# Design review: an antibody Fv against a MoaD/ThiS family protein

The starting design is an antibody Fv that sits against a largely helical face of a MoaD/ThiS family protein from Desulfatirhabdium butyrativorans. All structures and binding effects here are computed, not measured.

Target: MQITIEFLGLTSLSKALGKSILAELTDNSSVSDMIRWLVARHGKKTSDSLLDSTGQVDDTIQVIVNDEGFLRRDLWPDRLLKNGDTVKLMLLVGGG

Starting design: VH: QVQLVETGGGLVQPGGSLRLSCEASEITISEQVMTWVRQAPGKGLEWVSLIFLEDYIKLSDSLKGRFTVSRDNSKNTMNLEMNSLRAGDTAVYYCARDSGRPFSGFDVWGQGTTVTVSS VL: AIQLTQSPSSLSASVGDRVTITCQATHDISYYLNWYQQKPGKAPKLLIYDASKLHTGVPSRFSGSGFGTTFTFTISSLQPEDIATYFCHQPNYLQQIFGPGTKVEIK

Predicted complex (target, then binder):
């Protein structure tokens, strides 16, 4: 299945990959699987922008699927994506 | 059937060198996150390296300067060049691939190749 | 850096017993924890990913649970073919972290 990933507030990453990219995921992929696909495919570029010093997704990274508002991090492994979905990765710093 | 086969193990003296190869069938190595993992006799698993889809390689800090990892896409192989070998490098060396769902574990392993560093 | 510990280091149980192994992480790793089985002389075999999800073809007597720093692996009814060492694993693209293993034997 194919989805669109958009980068918001991730200036270094969007310079490297563009403001949006297309991702080819296996069917029944979750939001967690999409992030892991992104890091696997674009290793250094994404790890510098998305990961903390322990190699986990930084707490400042937020996810929005199809403009449905922020997806809670504990729901990322269970939120399945569909062909044609748009997923926004957003850097959110401060109390925001 | 997806299969990984390690070759190149053997007996080597301290200070020697070996080159291990991991050949894949039924998958394209350049489309997989790949790893080398070693296991000393009677010990646990120790990570050696990770190769991402791009030319991005992570090597265990303790092995930097002695080991080099590479991928040869034309031969569909991942290679581990080991230099300045020590007795502590004696182990079974496995190659493995990350699953078709990245970060979902290493789901295909080779049977391993044995490196023995002995005087 | 993240480290994993396992308890117990070894155990013996009878066929049909419930077996539980614990993995402890030094840092919050959310659900990013896998479990492997390794039989003597063989490569590891993936059983569980994302703390609780069974890998394809793995028997349903194997299960996992946990979130954050404490994770549990369970064999609901131990079978003779389950004699092995079991490892937890934190998948991390900066490094891969394995627990020290738990050896399971039949009484």

Numbering is sequential along each chain, and binder residues are marked heavy or light. Heavy CDR-H2 covers target V39 to K44, while CDR-H3 lies over target R36 and A40. Heavy R101 forms a salt bridge with target D33, as does light D50 with target R36. Light CDR-L3 reaches the loop at target T54 and G55. Each step mutates the parent, the best design so far.

## 1. Heavy P102→G

For the heavy P102→G variant, predicted affinity falls sharply relative to the parent. The proline rests against target R36 and A40; with glycine, the Fv cannot be placed reliably. Losing the ring probably costs both contact surface and CDR-H3 rigidity.

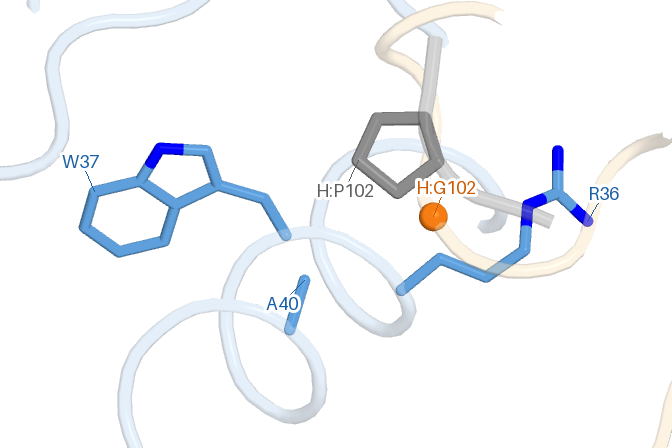
Heavy P102→G beside target R36, W37 and A40, with the old side chain gray, the new residue orange and the target blue. Each close-up shows one of several predicted models, with close polar atoms joined by dashes; the text goes by what most predictions agree on, which may be fewer bonds.

## 2. Heavy F52→V

Our model suggests that heavy F52→V greatly hinders recognition of the target. The CDR-H2 phenylalanine covers target V39 and A40, and the variant has no dependable binding geometry. Valine may be too short to reach this hydrophobic patch.

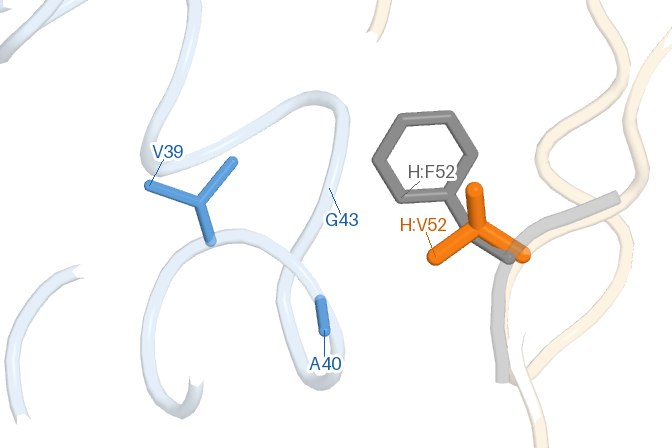
Heavy F52→V, overlaid on the parent's pose, with target V39, A40 and G43.

## 3. Heavy E54→D

Heavy E54→D is predicted to make the Fv bind far better. Glutamate only leans on target R41, whereas aspartate also meets H42 and hydrogen-bonds to the backbone of G43 and K44. The shorter side chain seems to put its carboxylate just where that backbone can engage it. Heavy Y56 also gains contact with target S47, and heavy F103 with target V39. This variant becomes the parent.

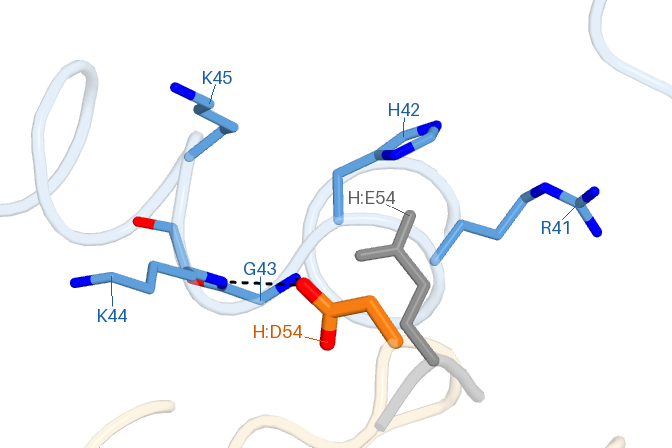
Heavy E54→D with target R41 through K45.

## 4. Heavy F103→Y

With heavy F103→Y, computed affinity falls. In the parent, this CDR-H3 residue lies against target R36, V39 and A40, and its backbone hydrogen-bonds to R36. Tyrosine keeps only the packing against R36, and the bond from heavy S104 to that arginine also goes. The site may lack room for the hydroxyl.

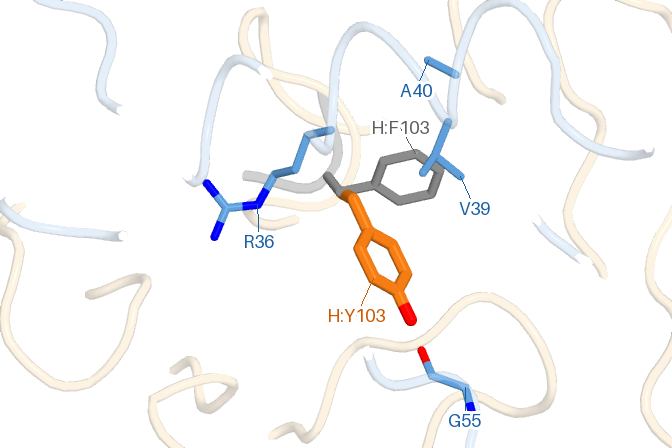
Heavy F103→Y with target R36, V39, A40 and G55.

## 5. Heavy P102→D

Modelling suggests that heavy P102→D severely impairs recognition. Proline's close fit to target R36 and A40 gives way to glancing contact with those residues and W37. A negative charge near the arginine apparently cannot replace the ring's shape.

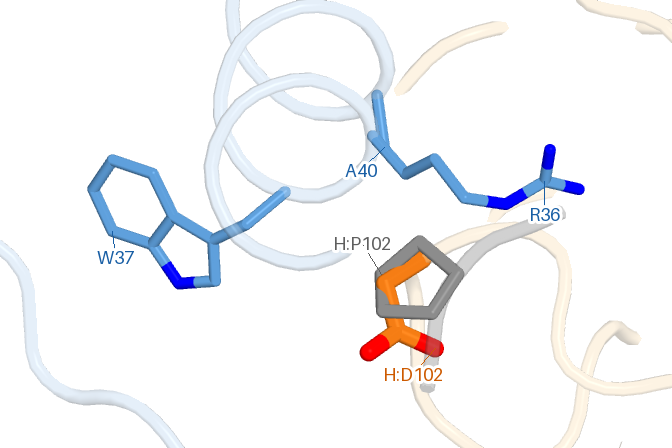
Heavy P102→D with target R36, W37 and A40.

## 6. Heavy L53→K

Heavy L53→K leaves the Fv binding about the same in the prediction, so the parent stays. Lysine retains leucine's contacts with target A40 and R41, including a backbone-to-backbone hydrogen bond with A40 that should depend little on the side chain.

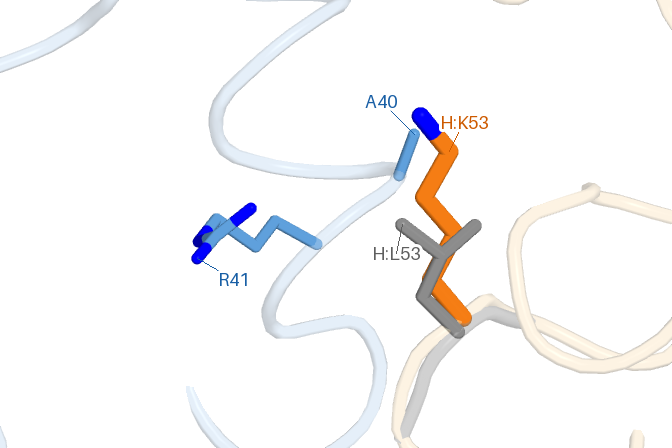
Heavy L53→K with target A40 and R41.

## 7. Heavy D54→E/Y56→F

For heavy D54→E/Y56→F, expected affinity drops steeply. In the parent, these residues together engage target R41 to K44 and S47; the variant yields no trustworthy placement. Undoing step 3 could account for much of the loss, so the cost of removing the tyrosine hydroxyl is unknown.

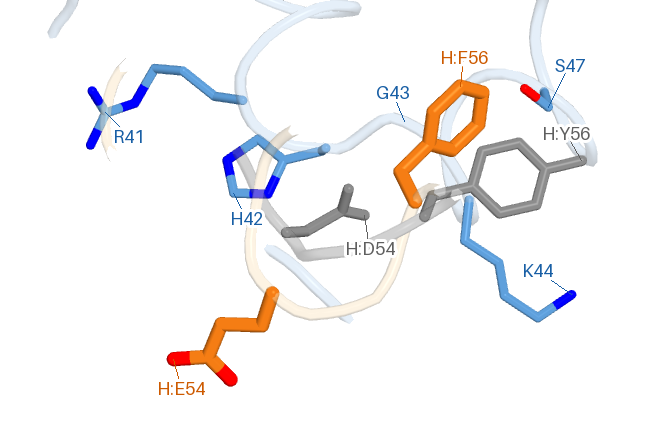
Heavy D54→E/Y56→F, overlaid on the parent's pose, with target R41 through K44 and S47.

## 8. Heavy F103→E

Our model indicates that heavy F103→E hinders recognition. Glutamate holds none of the ring's contacts, and neighbouring heavy P102 loses target R36 and A40. A carboxylate probably suits the nonpolar surface of target V39 and A40 poorly.

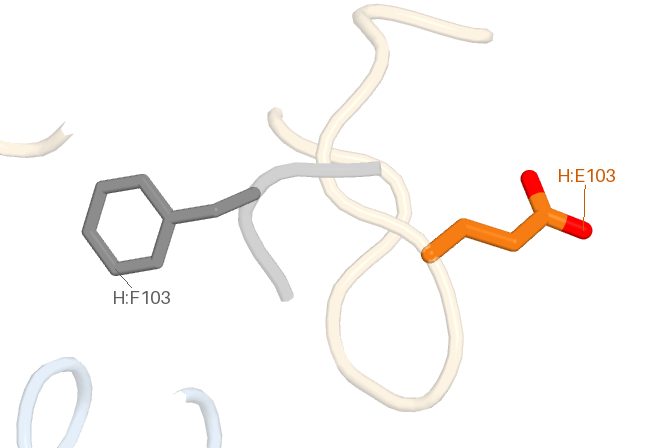
Heavy F103→E, with the parent overlaid on the variant's pose and no target residue near enough to draw.

## 9. Heavy D54→T/light Y32→R

Heavy D54→T/light Y32→R makes the Fv bind far worse in the model. Threonine touches only target H42 and lacks aspartate's bonds to the backbone. In CDR-L1, a ring resting on target R36 becomes an arginine that merely grazes R36 and Q56, perhaps through charge repulsion. Either mutation could be responsible.

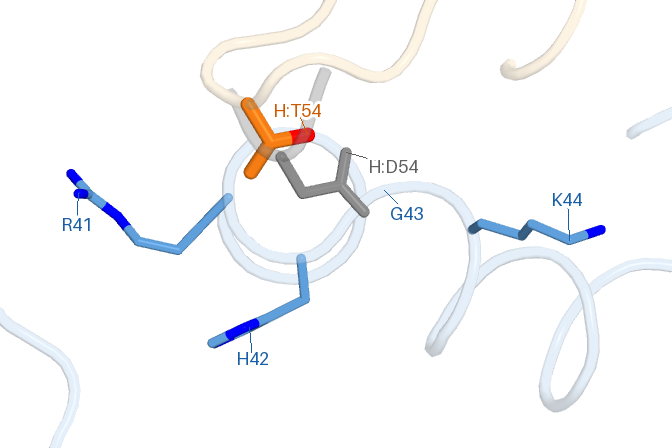
Heavy D54→T with target R41 through K44.

## 10. Heavy Q32→Y/light I29→L

With heavy Q32→Y/light I29→L, predicted affinity rises. Heavy position 32, in CDR-H1, has no stable target contact before or after, and light position 29, in CDR-L1, gives up a faint touch on target Q56. Elsewhere, light Y32 gains contact with target P77. The mutated residues' contacts do not explain the gain, though subtle loop reshaping might. Both mutations carry forward into the new parent.

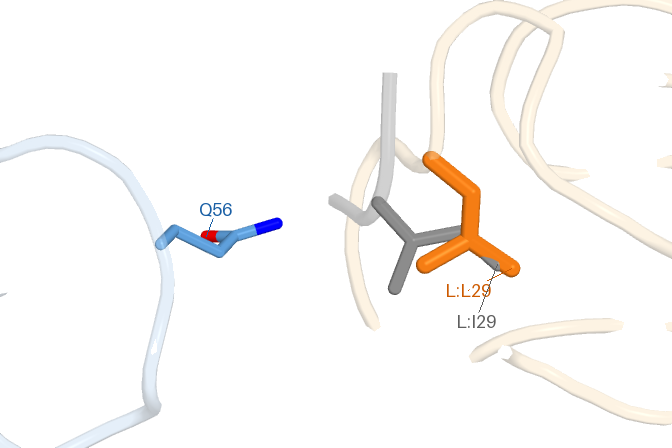
Light I29→L with target Q56.

## 11. Heavy L53→I/Y56→D

The model suggests that heavy L53→I/Y56→D strongly hinders recognition. Isoleucine preserves leucine's contacts. Aspartate trades tyrosine's coverage of target G43, K44 and S47 for a hydrogen bond to the K44 backbone, while heavy D54 loses its bonds to target G43 and K44. The nearby carboxylates may compete, although neither mutation is tested alone.

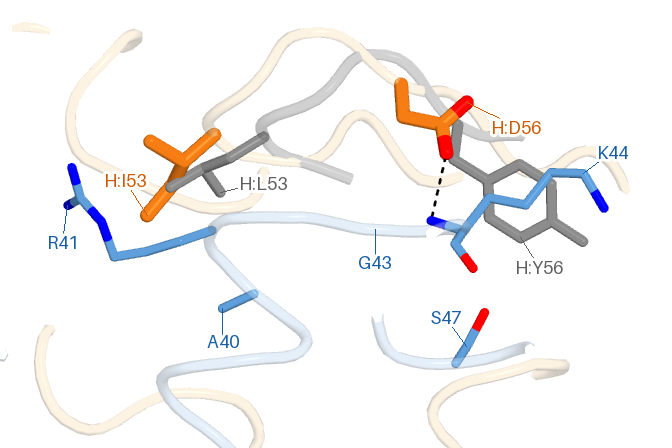
Heavy L53→I/Y56→D with target A40, R41, G43, K44 and S47.

## 12. Heavy Y56→P/light Y93→F

Heavy Y56→P/light Y93→F is expected to make the Fv bind much worse. Proline loses tyrosine's hold on the target, and heavy F52 and D54 shed contacts too, suggesting a distorted CDR-H2. In CDR-L3, phenylalanine keeps target V39 and L51 but loses R36. The two effects cannot be separated.

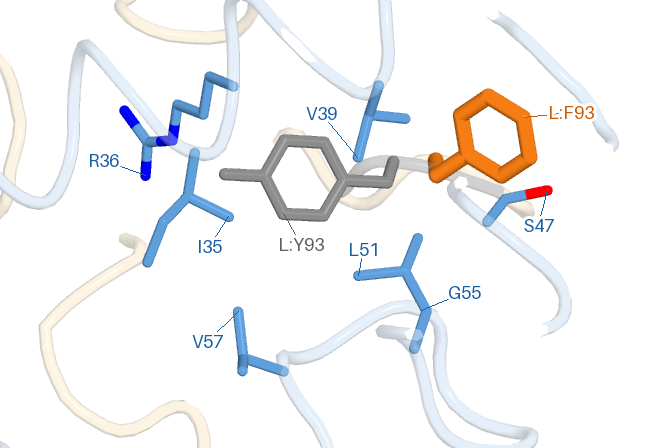
Light Y93→F with target residues including R36, V39 and L51.

## 13. Heavy L53→E

For heavy L53→E, modelled affinity stays about level, and the parent is retained. The backbone bond to target A40 and the contacts with A40 and R41 persist. Since lysine behaves similarly, charge seems to matter little here.

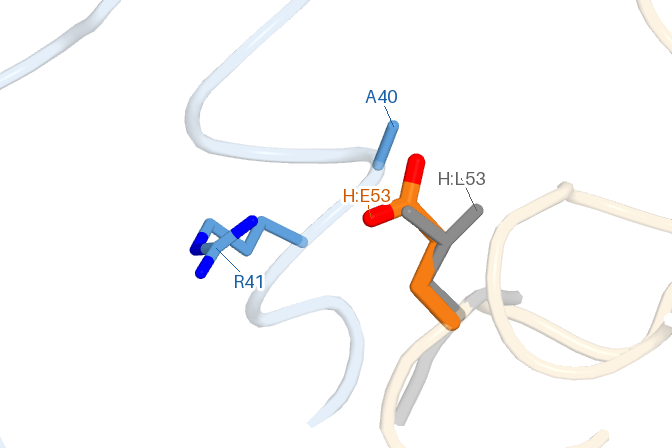
Heavy L53→E with target A40 and R41.

## 14. Heavy F103→L/light N92→F

Our model suggests that heavy F103→L/light N92→F greatly weakens recognition. The pair removes the ring lying on target R36, V39 and A40, along with the CDR-L3 asparagine that hydrogen-bonds to the backbone of target T54 and G55. Phenylalanine's side chain cannot make such bonds, but no reliable complex emerges to show what replaces them.

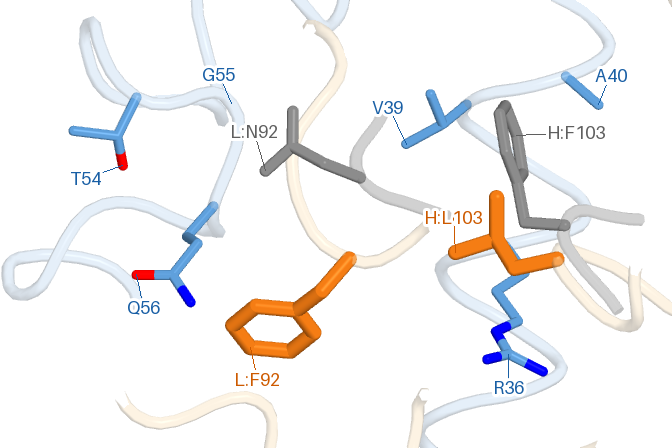
Heavy F103→L/light N92→F, overlaid on the parent's pose, with target R36, V39, A40 and T54 through Q56.

## 15. Heavy F103→L

Heavy F103→L alone is predicted to make the Fv bind worse. Leucine keeps target V39 but loses R36 and A40, so hydrophobicity without the ring appears insufficient. The loss is milder than in step 14, implying that light N92→F adds harm there.

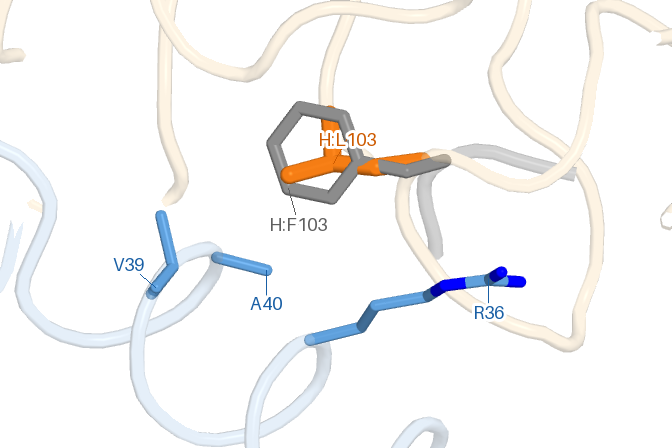
Heavy F103→L with target R36, V39 and A40.

## The best design and what the target favors

The best design comes from step 10 and carries heavy Q32→Y/E54→D and light I29→L. It is predicted to bind far better than the start, with a confidently modelled interface.

Final design: VH: QVQLVETGGGLVQPGGSLRLSCEASEITISEYVMTWVRQAPGKGLEWVSLIFLDDYIKLSDSLKGRFTVSRDNSKNTMNLEMNSLRAGDTAVYYCARDSGRPFSGFDVWGQGTTVTVSS VL: AIQLTQSPSSLSASVGDRVTITCQATHDLSYYLNWYQQKPGKAPKLLIYDASKLHTGVPSRFSGSGFGTTFTFTISSLQPEDIATYFCHQPNYLQQIFGPGTKVEIK

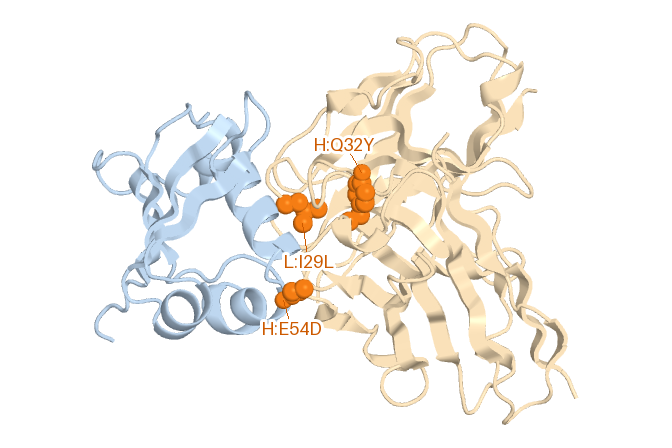
The final complex, with the target pale blue, the binder pale orange and the side chains that differ from the start as orange spheres.

The predictions favor nonpolar rings over target R36, V39 and A40: phenylalanine at heavy 52 and 103, and proline at heavy 102. Smaller or acidic replacements tried in this patch fare poorly, as does tyrosine at heavy 103. At heavy 54 they favor aspartate, which reaches the backbone of target G43 and K44 where glutamate does not.

Heavy Y56 and light Y32, N92 and Y93 look worth preserving, as do heavy Y32 and light L29 together, though that evidence comes from paired mutations. Heavy 53 accepts either charge with its backbone bond intact, making it the most tolerant position tested.